Designing a minibinder against a Bacteroides DUF1573 protein

The target is a DUF1573 domain-containing protein from Bacteroides.

Target sequence: MISENLIDLGEFFLTIPQHCTFTLKNVGDDLLVIDDVITSCGCTSVVYSREPVQPGKSLDLAVTYKADHPEHFNKTITVYCNVPDSPLQLKITGDAQ

Starting binder: SSANLSPAEKAALRRRLRRHAKKMIGMTKKKIEELGGEGAEIMAKVEAMEEENDEEMDEAELRAKMQKLAQYQDEADSMLERMKRRESKKAKNQ

A model of the two together, with the target as the first chain:
């Protein structure tokens, strides 16, 4: 289970990297294993532990976004894991200026 | 990384990645369908990817396929937002 699947970074200047965190909680009875986290764009990076997540524990996906041109954007972060609902999709949006 | 996995673990991971790619195809197509006719070009590309033989792909190729699908989803999201803005302006100008 994930706490939020969309984060709006708001308005920011291009030269300032933006940071946010998605929290993924294991609400099942088995270890949660992450196969991969794939971003749609090199402008988005994700840092996370690959250690299996025990039932009742959580994993933070630390996201950094750096825009390279002014735009309103939508970027997808996809979490591939060993749960039936995988792939889990996360989105960040915002207005880079 | 898959570098430290046994042959059996690598095979299991590839099977999971193939399953993930098939699900991602379906999710991507559903998003593109919201675009109607404006999504036809993107849909054709996703349909071509749907016909690829995933059994012949290694882990890197499967990951690249899933990344490309995520890019198509971003493109579709952007097009949907532009369509909604156009509809909003049209309604406001009435």
């Amino acid at each position: 289970m994930i706490s939020e699947n969309l984060i709006d970074l708001g308005e920011f200047f291009l030269t300032i990297p933006q940071h946010c965190t998605f929290t993924l909680k294991n609400v099942g009875d088995d270890l949660l294993v992450i196969d991969d986290v794939i971003t749609s764009c090199g402008c988005t990076s994700v840092v996370y532990s690959r250690e299996p997540v025990q039932p009742g524990k959580s994993l933070d996906l630390a996201v950094t976004y750096k825009a390279d041109h002014p735009e309103h954007f939508n970027k997808t972060i996809t979490v591939y894991c060993n749960v039936p609902d995988s792939p889990l999709q996360l989105k960040i949006t915002g207005d880079a200026q | 990384s898959s570098a430290n996995l046994s042959p059996a673990e690598k095979a299991a991971l590839r099977r999971r990645l193939r399953r993930h790619a098939k699900k991602m195809i379906g999710m991507t197509k559903k998003k593109i369908e919201e675009l109607g006719g404006e999504g036809a070009e993107i849909m054709a590309k996703v349909e071509a990817m749907e016909e690829e033989n995933d059994e012949e792909m290694d882990e890197a190729e499967l990951r690249a396929k899933m990344q490309k699908l995520a890019q198509y989803q971003d493109e579709a999201d952007s097009m949907l937002e532009r369509m909604k803005r156009r509809e909003s302006k049209k309604a406001k100008n009435q």

All the structures and binding effects described here were computed, and none was measured.

Round one tried R16I/S78E, and the result was a poorer predicted binder than the starting baseline. In the binder's first helix, R16 had formed a salt bridge with target D35, while isoleucine made no lasting contact. Position 78, in the third helix, only grazed target N74 either way. Leaving D35 without its positive partner was the likelier cost.

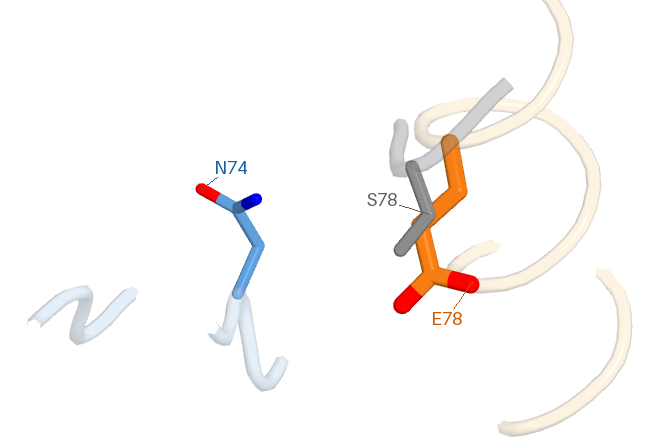
S78E is shown near target N74, with the old side chain in gray, the new one in orange and the target in blue. Here and below, any dashes link polar atoms that lie close in one sampled model; some don't hold up in repeat predictions, and the text doesn't count them.

In round two, S1N/H20I/M66L was expected to reduce affinity. Binder H20, in the first helix, had hydrogen-bonded to target D35 and S86, but isoleucine could only lean against target Y80. Leucine at 66, in the third helix, kept Y80 and lost target I38, while the binder's N-terminal residue hardly took part. The missing hydrogen bonds may have mattered, though no change was tested alone.

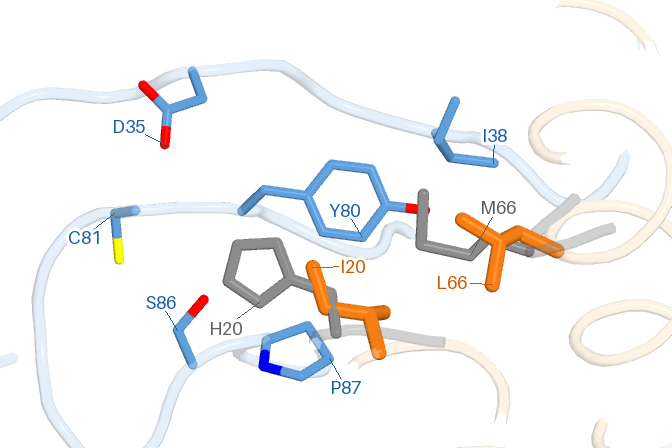
H20I and M66L are shown with target D35, I38, Y80 and S86.

Round three made a single change, R85M, which was expected to enhance affinity and gave a new baseline. The arginine, in the third helix, had only brushed target H72, and methionine found no steady partner. Binder H20 even lost its bond to target S86, so the contacts did not explain the gain.

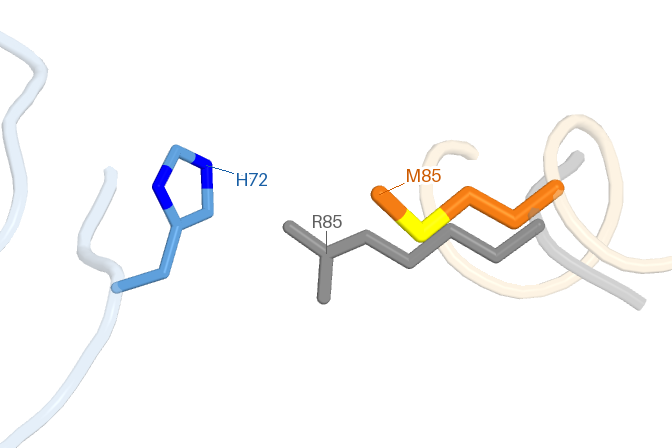
R85M is shown near target H72.

With K23M/M66F, round four produced a design expected to be a weaker binder. From the first helix, K23 had hydrogen-bonded to the target's loop backbone at P84 and S86. Methionine, lacking the amino group, kept only the contact with target P87. Phenylalanine at 66 still met target I38 and Y80, but neighboring binder Q67 lost its bond to the backbone of target T39. Either loss could have contributed.

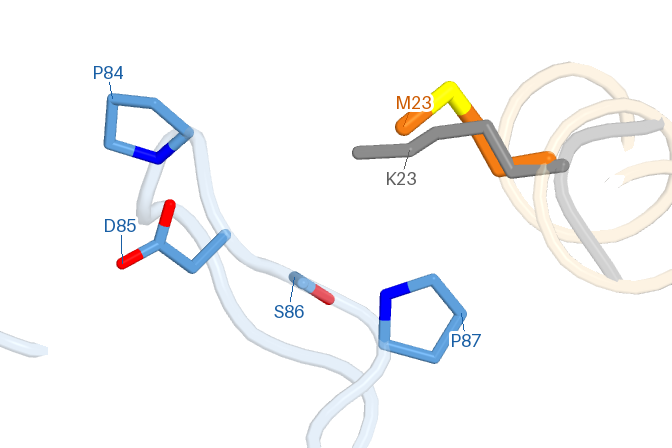
K23M is shown beside target P84, D85, S86 and P87.

Round five paired H20Y/M66L and gave a better predicted binder, so both changes joined the baseline. Tyrosine kept histidine's hydrogen bond to target D35 and its contact with Y80, while also lying against D35 and bonding to the backbone of target C81. A longer aromatic side chain with a polar tip seemed to suit this mixed surface. Leucine held both target I38 and Y80 this time, and its share of the gain was unknown.

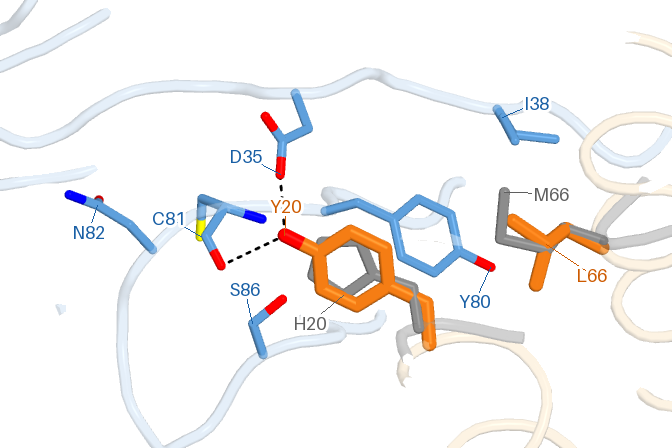
H20Y and M66L are shown with target D35, I38, Y80 and C81.

Y20I/N53D/Q73Y, in round six, was expected to reduce affinity sharply. Isoleucine again kept only target Y80, giving up the bonds to D35 and C81, and binder R16 lost its salt bridge. Tyrosine at 73, in the third helix, preserved the bond to target Q89 and added contact with T76, while binder loop position 53 stayed clear. The damage seemed to center on position 20.

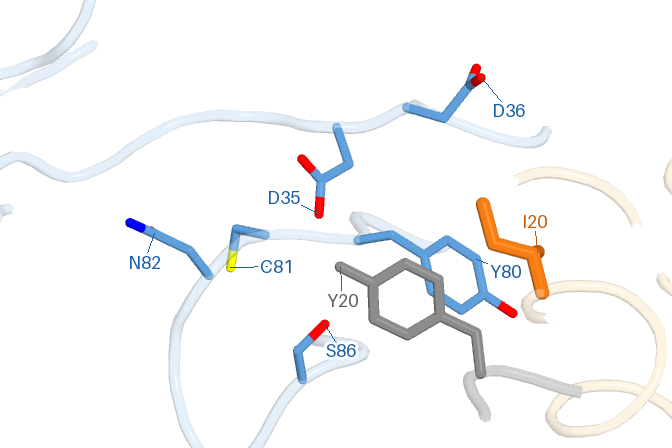
Y20I is shown with target D35, Y80 and C81.

The design from round seven, I25V/E61Q/S78N, was expected to be a stronger binder and became the baseline. Binder positions 25 and 61, in the first and third helices, had no steady target contact before or after. Asparagine at 78, however, hydrogen-bonded to target N74, which serine had scarcely reached. That pairing of amides was a plausible source of the gain, although it was not isolated.

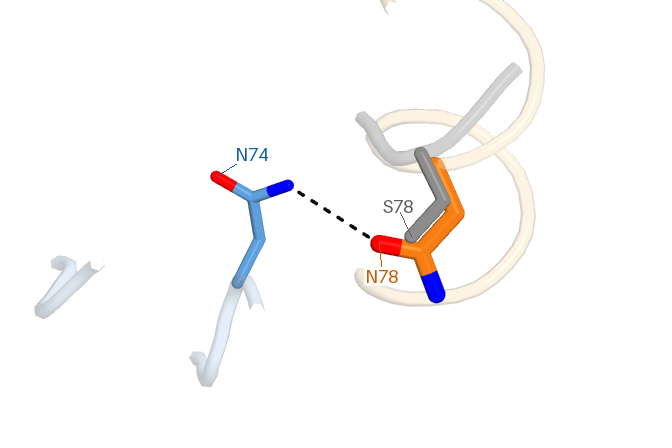
S78N is shown with target N74.

Round eight introduced M27F/R63M, yielding a much poorer predicted binder. Early in the third helix, R63 had formed a salt bridge with target D36 and rested against I38, whereas uncharged methionine hardly reached either. In the first helix, phenylalanine at 27 kept target P87 but lost Q89. Both changes thus gave up contacts.

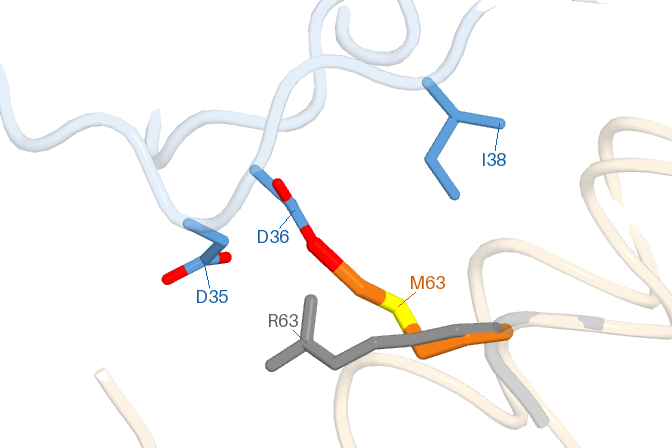
R63M is shown with target D35, D36 and I38.

In round nine, Y20I/M24L/D74Q was expected to make a far weaker binder. No reliable placement on the target emerged, so the new contacts could not be read. Besides Y20, the changes removed first-helix M24, which had lain against target Y80 and P87, and third-helix D74, which had hydrogen-bonded to target S40 and T76. Disturbing both helices together may have been too much.

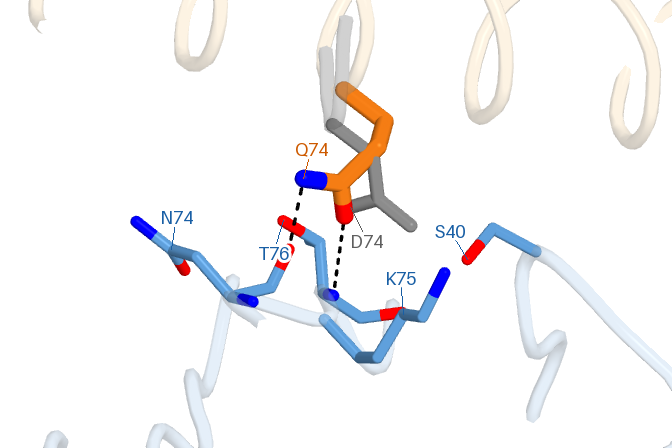
D74Q is shown with target S40, N74, K75 and T76.

Round ten tested R63Q/Q67F/E81Q, all in the third helix, and affinity was expected to fall. Glutamine at 63 reduced the salt bridge with target D36 to a hydrogen bond. Phenylalanine at 67 spread across target I38 to C41 but could not bond to the T39 backbone, and position 81 lost its bonds to target H72 and N74. Broader nonpolar contact apparently did not repay these polar losses.

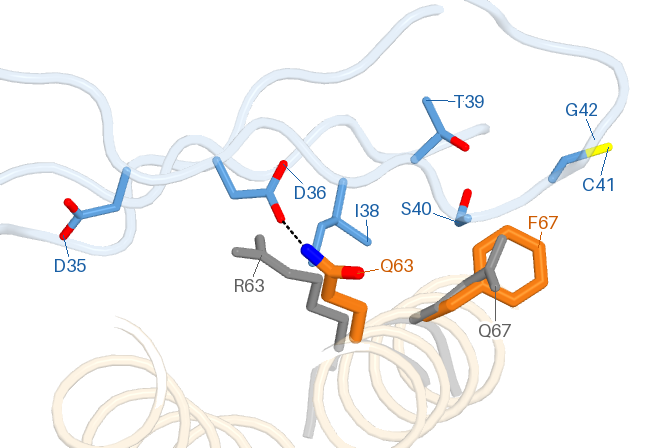
Q67F and R63Q are shown with target D36, I38, T39, S40 and C41.

For round eleven, R63H/D77L gave a much poorer predicted binder. Histidine still hydrogen-bonded to target D36 and touched I38, but the salt bridge was gone. Further along the third helix, D77 had paired with target K91 and lain against N74, and leucine scarcely met either. Losing charge pairs at separate ends of the interface probably accounted for the drop.

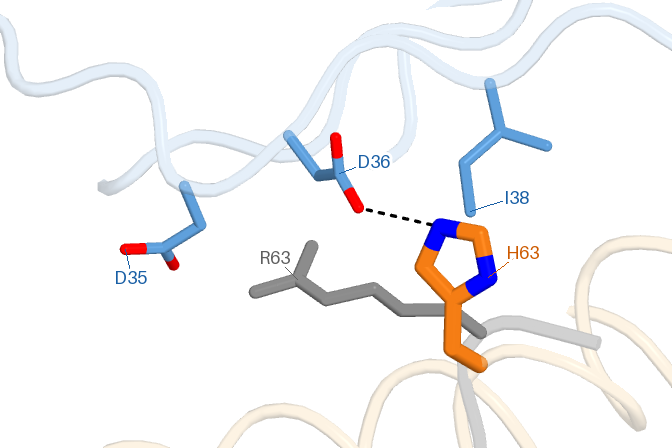
R63H is shown with target D35, D36 and I38.

Round twelve's L66W/E81I was expected to reduce affinity greatly. Tryptophan met the same target I38 and Y80 as leucine, while isoleucine lost the bonds that binder E81 had made to target H72 and N74. Binder L13 and R16 also lost close contact with target D35, and binder K31 came near the like-charged target K91. The bulky ring may have shifted the fit.

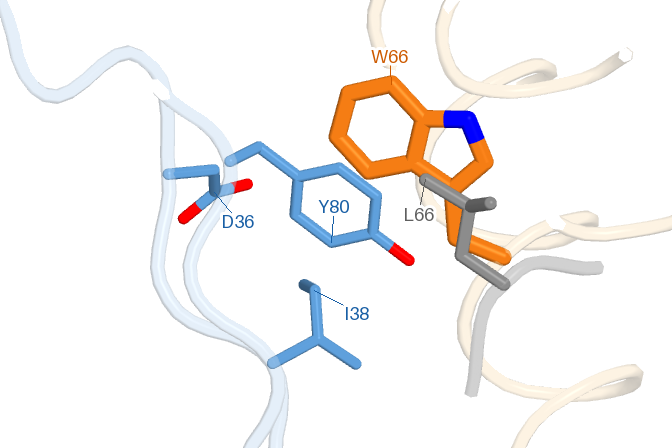
L66W is shown with target D36, I38 and Y80.

M24F/Q67L came in round thirteen and was expected to give a far weaker binder. Phenylalanine at 24 kept target P87 but traded Y80 for T78. Leucine at 67 touched target I38 and S40 yet, like phenylalanine before it, could not bond to the T39 backbone. The two effects could not be separated.

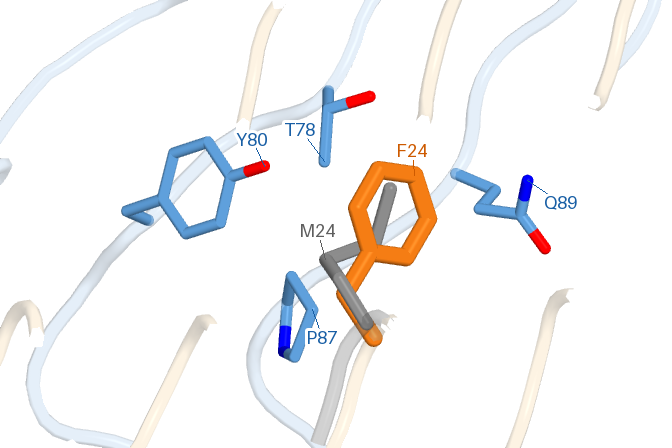
M24F is shown with target T78, Y80, P87 and Q89.

Round fourteen tried R63K alone, which was expected to leave affinity about the same, and the baseline kept arginine. Lysine reproduced both the salt bridge with target D36 and the contact with I38. This suggested that the site needed a long, positive side chain more than arginine specifically.

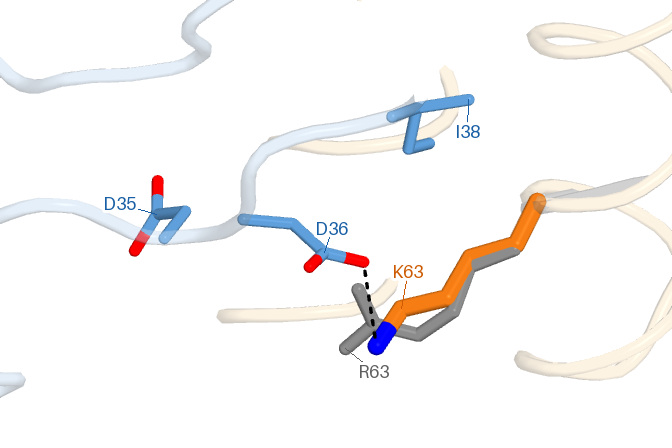
R63K is shown with target D35, D36 and I38.

In round fifteen, Y20M/Q67A made a much poorer predicted binder. Methionine lay against target D36, I38 and Y80 and bonded to Y80 through its backbone, but tyrosine's bonds to D35 and C81 disappeared. Binder R16 moved its salt bridge from target D35 to D36. Alanine at 67 was too short to engage target I38 or T39 properly, so both helices seemed to lose anchors.

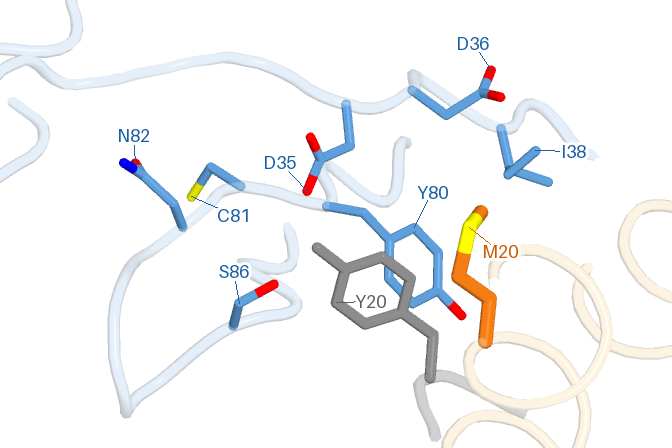
Y20M is shown with target D35, D36, I38, Y80 and C81.

Round sixteen combined Y20F/L66H/Q67W, and a large drop in affinity was expected. Without the hydroxyl, the ring at 20 lost target D35 and C81 and settled against Y80, S86 and P87. Histidine at 66 added a bond to target Y80, while tryptophan at 67 exchanged target I38 and T39 for S40. The result hinted that a ring alone was insufficient at 20, though the other changes clouded that reading.

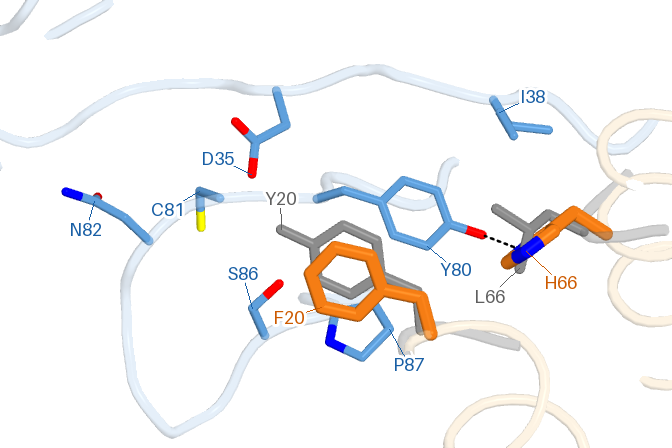
Y20F and L66H are shown with target D35, I38, Y80, C81, S86 and P87.

With D77L/N78D, the round seventeen design was expected to be a weaker binder. Aspartate at 78 kept the hydrogen bond to target N74, but leucine at 77 again gave up the salt bridge with target K91, making that the likelier cause.

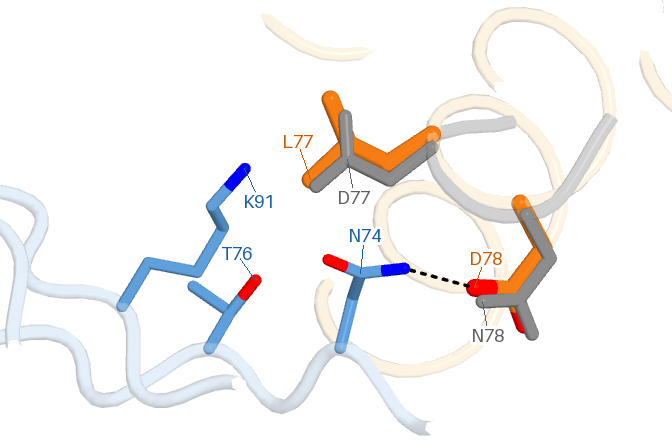
D77L and N78D are shown with target N74, T76 and K91.

The best design overall was the round seven baseline, carrying H20Y/I25V/E61Q/M66L/S78N/R85M. It had a confidently modelled interface and was a far better predicted binder than the start.

Final binder: SSANLSPAEKAALRRRLRRYAKKMVGMTKKKIEELGGEGAEIMAKVEAMEEENDEEMDEAQLRAKLQKLAQYQDEADNMLERMKMRESKKAKNQ

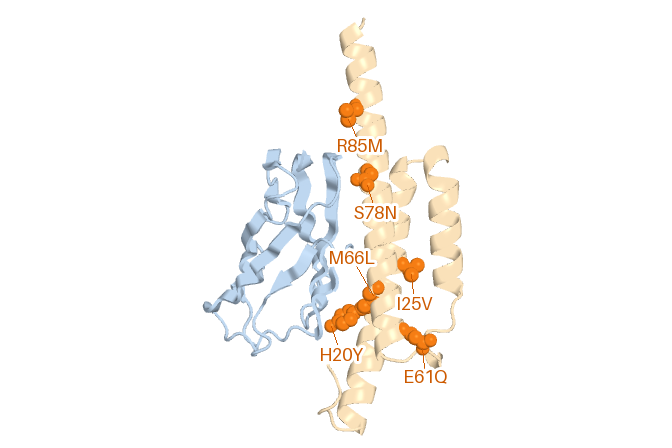
The final complex is shown with the target in pale blue, the binder in pale orange and side chains that differ from the start as orange spheres.

For this target, the predictions favored matched charges and hydrogen bonds around a modest nonpolar patch. In the binder's first helix, that meant R16 for target D35, a polar-tipped tyrosine at 20 for D35, Y80 and C81, K23 for the loop backbone, and flexible methionines at 24 and 27 near P87. In the third helix, it meant arginine or lysine at 63 for target D36, leucine at 66 for I38 and Y80, and glutamine at 67 for the T39 backbone. Further along, they favored keeping D74 for target S40 and T76, D77 for K91, and hydrogen-bonding N78 and E81 for N74 and H72.

Most of these preferences were inferred from changes made together. Still, the predictions argued against removing salt bridges, replacing hydrogen-bonding side chains with nonpolar ones, and putting bulky rings at binder positions 24, 27, 66 or 67.